# Recognition of a Peptidase C39-like domain by a nanobody

A protein surface that mixes charges, nonpolar patches and exposed backbone poses an awkward chemical problem: a binder must cover the nonpolar parts while giving new partners to the polar groups it takes out of water. The target here, a Peptidase C39-like domain-containing protein from Secundilactobacillus, offered such a site, built mostly from loops and neighbouring helices. All structures and outcomes came from computation, and none from an assay.

Target sequence: MKIKRSPSGRNFISEARASEEYFVRPETLPEILSNQEIKTTEIRFYGKHLWYHAEFEGQLVGWVKKAAIKTNYRRLDVPLMAGDNDVAGALSMLLAYFDKPFDYDELVTQFKDLDTTAAQAKIGDTIRYSGAVSRDISGATLKTLKRQIDRGRPVIVMIADSSQSLYASPRFVVVTGYSRRNIFYNDAVLNRKLKTTNQTLKKGWQGSQFYAISC

Starting nanobody: EVQLVESGGGLVQPGGSLRLSCAASGFTFSDFSMSWVRQAPGKGLEWVATIKNNDGAIDYVDSVKGRFTISRDNAKKSLYLQMNSLRAEDTAVYYCAAYNRDSRGDNGYKFYRGQGTLVTVSS

Numbering runs sequentially along each chain, with no antibody scheme. In the starting model, the nanobody's CDR3 lay across the target loop running from D99 to D103, which it met with Y99, Y109 and F111. Binder R101 formed a salt bridge with target D77, and binder K52 in CDR2 formed another with target D99. From the framework, W47 rested against target P101, S130 and G131 and shared a backbone hydrogen bond with target Y129.

Each variant was compared with the parent sequence, meaning the best design up to that point. All changes were made in the binder.

## 1. Y99F + R101K + N107H

The CDR3 combination Y99F + R101K + N107H was predicted to be damaging. In the parent sequence, Y99 hydrogen-bonded to the backbone of target D99, R101 engaged both the charge and the backbone of target D77, and N107 only grazed target L80. Phenylalanine lacks tyrosine's hydroxyl, and lysine offers fewer hydrogen-bonding directions than arginine, so polar contacts may have suffered. The variant could not be placed reliably on the target, and no single change could be blamed.

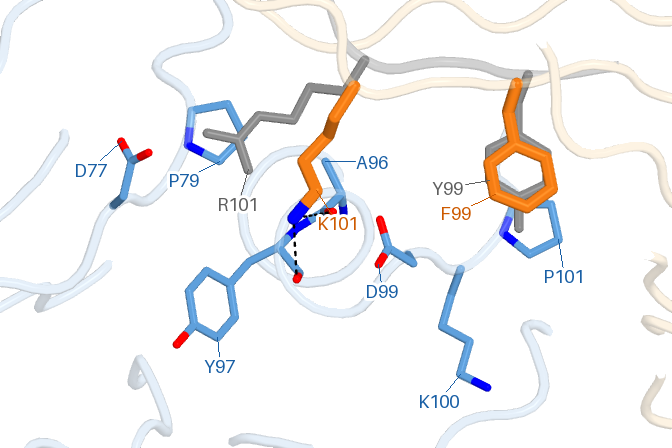
R101K and Y99F are shown near target D77, P79, D99 and P101, with old side chains in gray, new ones in orange and target residues in blue. Each close-up shows one of several predicted models, with close polar atoms joined by dashes; the text goes by what most predictions agree on, which may be fewer bonds.

## 2. Y99I

On its own, Y99I was expected to hurt severely. Besides making its hydrogen bond, the tyrosine had lain against target D99, K100 and P101. Isoleucine kept the nonpolar character but had neither a flat ring nor a polar tip, and the model found no dependable arrangement for the complex. Hydrophobicity alone was apparently not enough here.

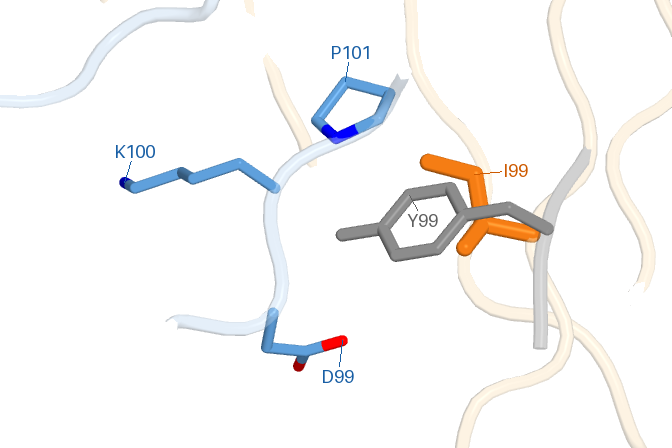
Y99I is overlaid on the parent sequence's pose, beside target D99, K100 and P101.

## 3. Y99V

With Y99V, the nanobody was far less likely to bind, by the model. Valine is smaller still than isoleucine, and probably could neither cover target P101 well nor replace the bond to the backbone of target D99. Its placement was again uncertain, so this reading rested on what tyrosine had done.

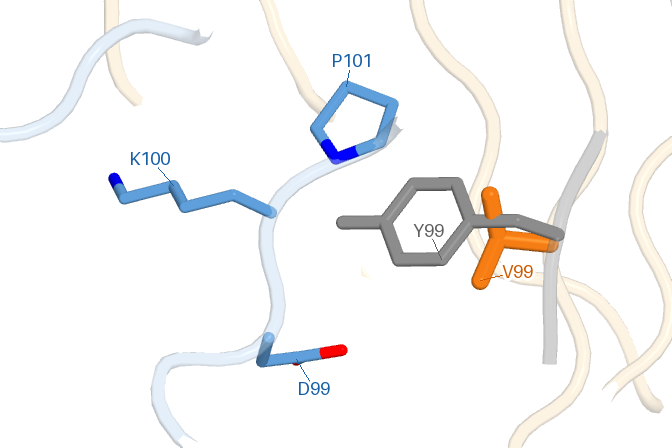
Y99V is laid onto the earlier pose, with target D99, K100 and P101.

## 4. D106K + N107E + Y109N

Further along CDR3, D106K + N107E + Y109N was predicted to be highly damaging. Binder D106 and N107 had only brushed the target around L80. Binder Y109, however, had nestled against target M81, A96 and F102 and hydrogen-bonded to the backbone of target K100 and F102. No credible complex emerged. Replacing that ring with a short amide was the likeliest cause, although the two charge changes could have contributed.

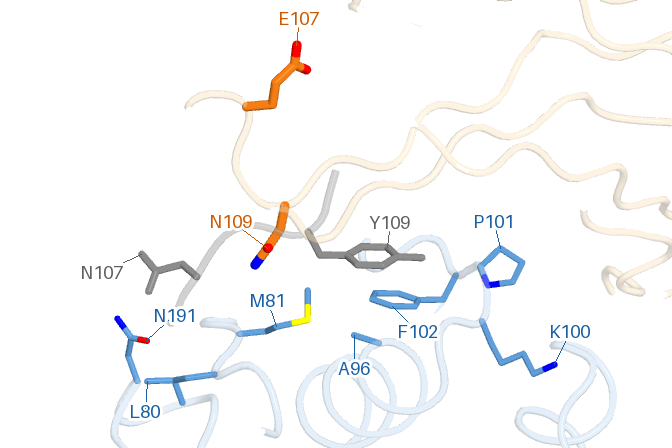
Y109N and N107E are superimposed on the earlier pose, near target L80, M81, A96, K100 and F102.

## 5. K52R + Y109S + F111L

The variant K52R + Y109S + F111L was expected to hurt greatly. Arginine could in principle have kept the salt bridge from binder K52 to target D99. Serine was far too small to fill the space of Y109, and leucine removed the ring that F111 had laid along target P101, F102 and D103. Loss of aromatic surface was a plausible explanation, but the model gave no trustworthy structure against which to check it.

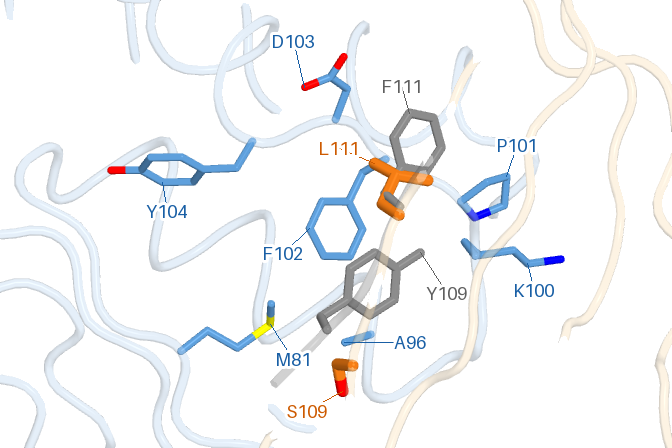
Y109S and F111L appear on the earlier pose, among target M81, A96, P101, F102 and D103.

## 6. N107V

The single change N107V was predicted to be tolerated, with no clear gain or loss. Valine, like the asparagine before it, made only glancing contact with target L80, which suggested that this side chain contributed little. The change was not carried forward.

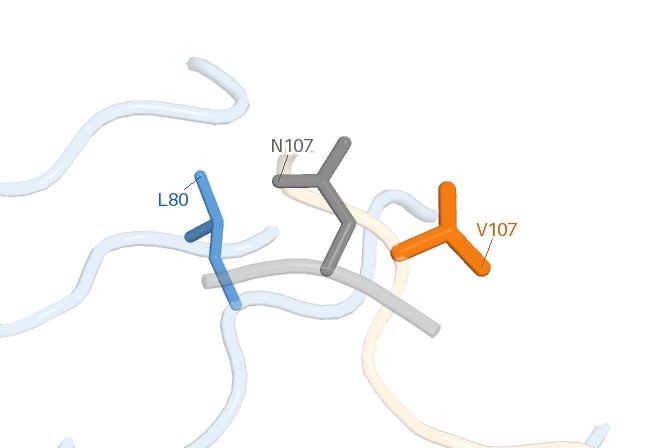
N107V is shown beside target L80, with the old binder laid onto the new pose.

## 7. Y99F + F111M

Pairing Y99F + F111M made binding much less likely, by the model. Binder position 99 lost the hydroxyl suited to bonding with target D99, while position 111 traded its rigid ring beside target P101, F102 and D103 for a flexible chain. The complex could not be modelled with confidence. The penalty exceeded that of variant 1, which also carried Y99F, hinting at a cost for methionine without isolating it.

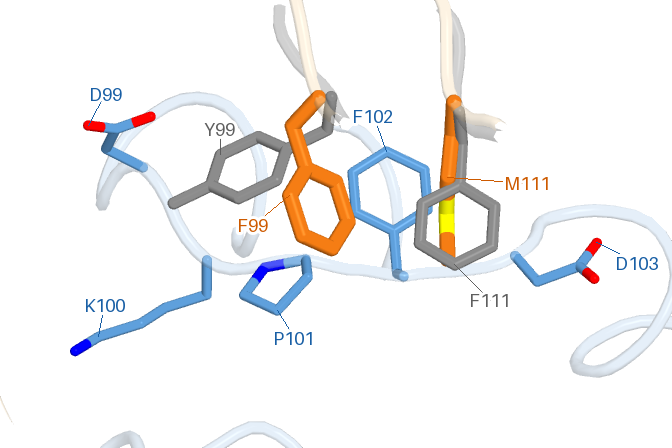
F111M and Y99F are overlaid on the earlier pose, along target residues D99 to D103.

## 8. Y99H

Y99H was predicted to be strongly advantageous. Histidine stayed against target D99 and P101, gave up contact with target K100, and hydrogen-bonded to the side chain of D99, where tyrosine had bonded to the backbone. The nanobody shifted, bringing its S35 and V37 onto target P101. Binder R101 gained a hydrogen bond to the backbone of target Y97, while binder Y109 lost the one to target F102.

A compact ring with polar nitrogens probably allowed a closer fit while satisfying the target's carboxylate, which isoleucine, valine and phenylalanine could not do. This variant became the parent sequence.

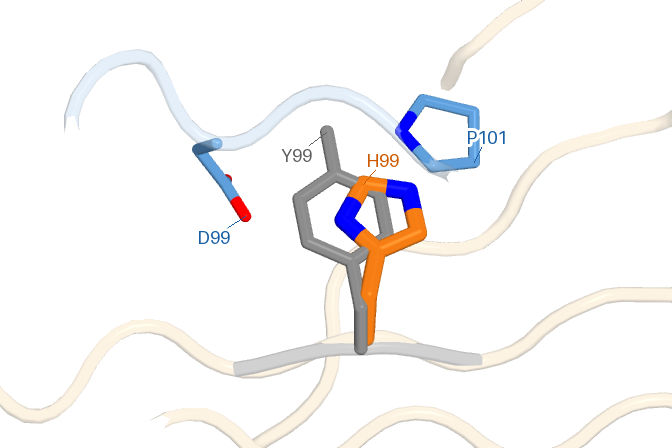
Y99H is shown with target D99 and P101, the old binder superimposed on the new pose.

## 9. D106K + Y109F + F111Y

Severe damage was predicted for D106K + Y109F + F111Y. In the parent sequence, D106 had no lasting contact, F111 lay along target P101 to D103, and Y109 touched target P79, A96 and F102 while bonding to the backbone of target K100. The variant had no reliable placement. Removing the Y109 hydroxyl may have left that backbone without a partner, though the charge reversal and the new hydroxyl at binder position 111 could not be excluded as causes.

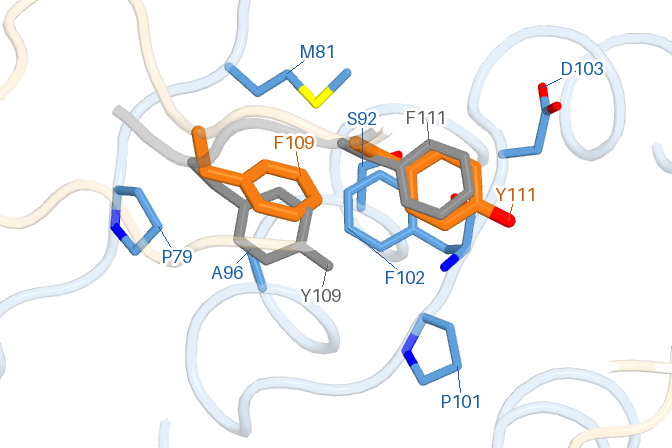
Y109F and F111Y are shown among target P79, A96, P101, F102 and D103.

## 10. R101I + S103R

Together, R101I + S103R were expected to help. Binder R101 had hydrogen-bonded to the backbone of target D77 and Y97. Its replacement, isoleucine, settled against target P79 and D99, while the new R103, at a previously idle CDR3 position, took over the contact and backbone bond with target Y97.

The pair seemed to divide the work between a nonpolar residue and a long hydrogen-bond donor, although neither was tested alone. Despite the loss of the salt bridge from binder K52 to target D99, both changes entered the parent sequence.

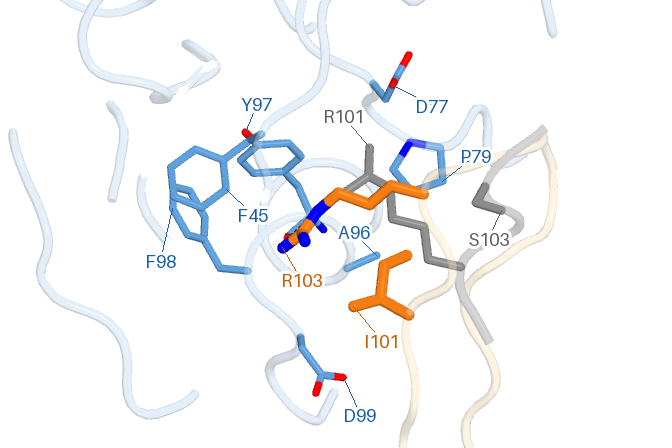
R101I and S103R are shown near target D77, P79, Y97 and D99.

## 11. D102N

D102N left the nanobody less likely to bind, by the model. Neither residue at this CDR3 position made sustained contact with the target, so the contacts did not explain the result. An effect on loop shape or overall charge was possible.

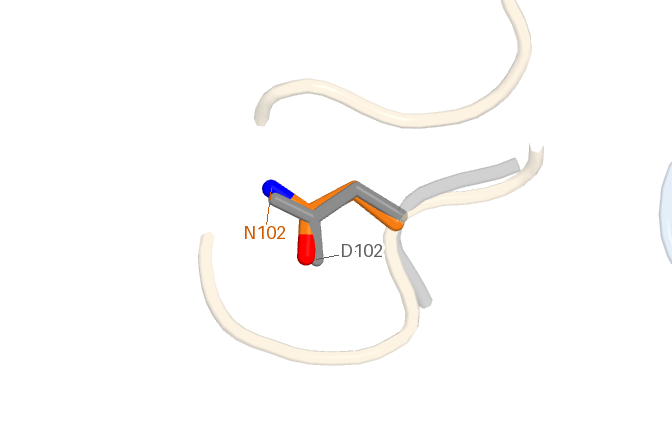
D102N is shown with no target residue close enough to be drawn.

## 12. S30D + R103Y + F111Y

The set S30D + R103Y + F111Y was predicted to be very damaging. Binder position 30, in CDR1, stayed out of contact, and Y111 kept the neighbours of F111. Binder Y103, however, left target Y97 for target R44 and D77, and the nanobody moved.

New contacts appeared, including a salt bridge from binder R113 to target E106, but binder V37, L45 and I101 came away from target P101, E106 and D99, respectively. Losing the arginine's hold on Y97 may have disturbed the fit more than the new contacts could repay.

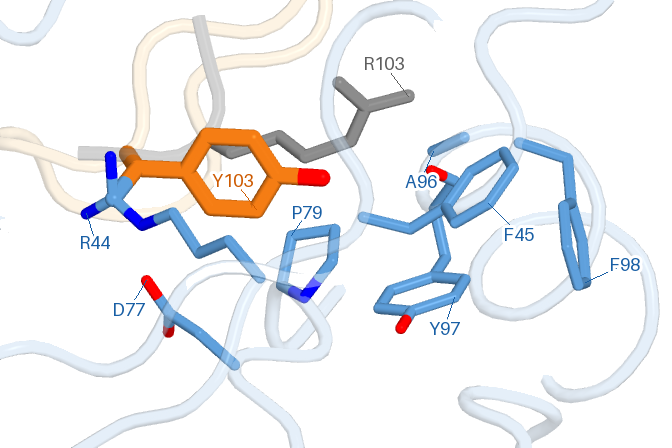
R103Y is shown with target R44, D77, P79 and Y97.

## 13. N53H + G105N + F111Y

With N53H + G105N + F111Y, the design was more likely to bind, by the model. H53 in CDR2 made no persistent contact, N105 just reached target P79, and Y111 lay along target P101, F102 and D103 as phenylalanine had.

The visible gains were elsewhere. Binder D106 now touched target L80 and bonded to its backbone, and binder Y109 recovered its bond to target F102. Contacts from binder L45 to target E106 and from binder R113 to target D103 were lost. Replacing a flexible glycine may have steadied CDR3, but the credit could not be assigned to one change. All three joined the parent sequence.

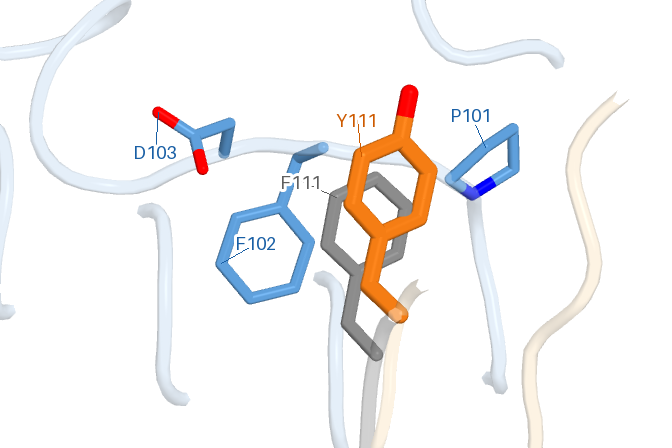
F111Y is shown against target P101, F102 and D103.

## 14. I101L + N107R + Y109R

I101L + N107R + Y109R was expected to hurt badly. In the parent sequence, I101 touched target A96 and D99, N107 paired backbone to backbone with target L80, and Y109 sat among target M81, A96, K100 and F102. The model could not settle on a complex for the variant. Putting a charged, flexible arginine in the tyrosine's largely nonpolar niche was the most plausible fault, though it was not isolated.

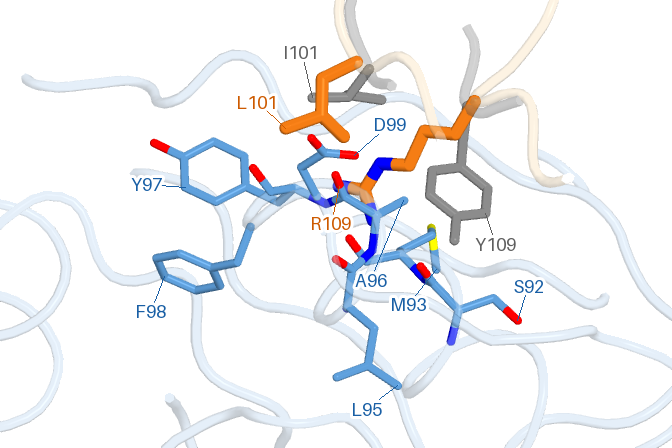
Y109R and I101L are laid onto the earlier pose, near target S92, A96, Y97 and D99.

## 15. S35P + H99N

The pair S35P + H99N was predicted to be severely damaging. Binder H99 had bonded to both the side chain and the backbone of target D99 and leaned on target P101, which binder S35 only skimmed. Asparagine can form hydrogen bonds but lacks a ring, and proline may have distorted the strand at the end of CDR1. With no reliable model of the complex, either change could have been responsible.

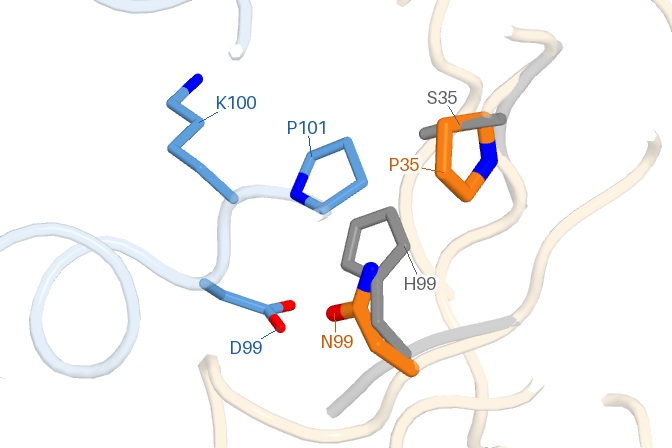
H99N and S35P are overlaid on the earlier pose, beside target D99, K100 and P101.

## What the target wants from a binder

The best design was variant 13, which carried N53H + Y99H + R101I + S103R + G105N + F111Y and was predicted to be far more likely to bind than the starting nanobody.

Final sequence: EVQLVESGGGLVQPGGSLRLSCAASGFTFSDFSMSWVRQAPGKGLEWVATIKHNDGAIDYVDSVKGRFTISRDNAKKSLYLQMNSLRAEDTAVYYCAAHNIDRRNDNGYKYYRGQGTLVTVSS

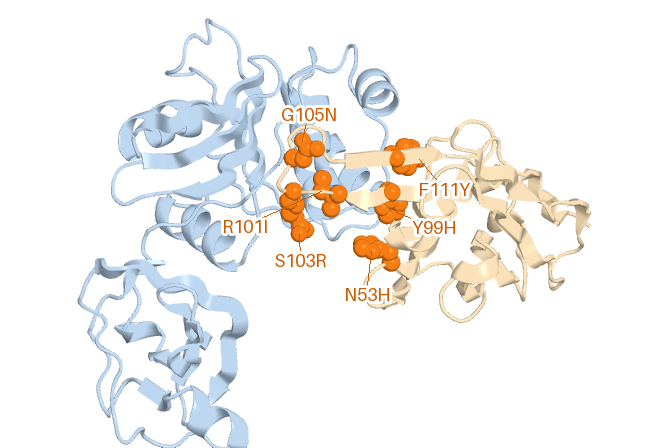
The whole final complex is shown with the target in pale blue, the binder in pale orange and the side chains that differ from the start as orange spheres.

The predictions favored a binder that surrounded the target loop from D99 to D103 with rings and supplied partners for its polar groups. The clearest preference was for histidine at binder position 99, facing target D99 and P101. Tyrosine was favored at 109, where it combined nonpolar contact with bonds to the target backbone, although its replacements were only tested alongside other changes. Position 111 accommodated phenylalanine or tyrosine, and framework V37 and W47 completed the cover of target P101.

Around this core, the model favored nonpolar I101 together with R103, which reached the backbone of target Y97. In the final complex, binder D106 and N107 held the backbone of target L80, and salt bridges joined binder D106 to target K193 and binder R113 to target E106.

The predictions argued against branched aliphatic residues at binder position 99 and against replacing binder D102 with asparagine. They also disfavored combinations that replaced Y109, removed the ring at 111 or exchanged R103 for tyrosine. At the centre of this site, they favored side chains that offered both a flat surface and a well-placed hydrogen bond.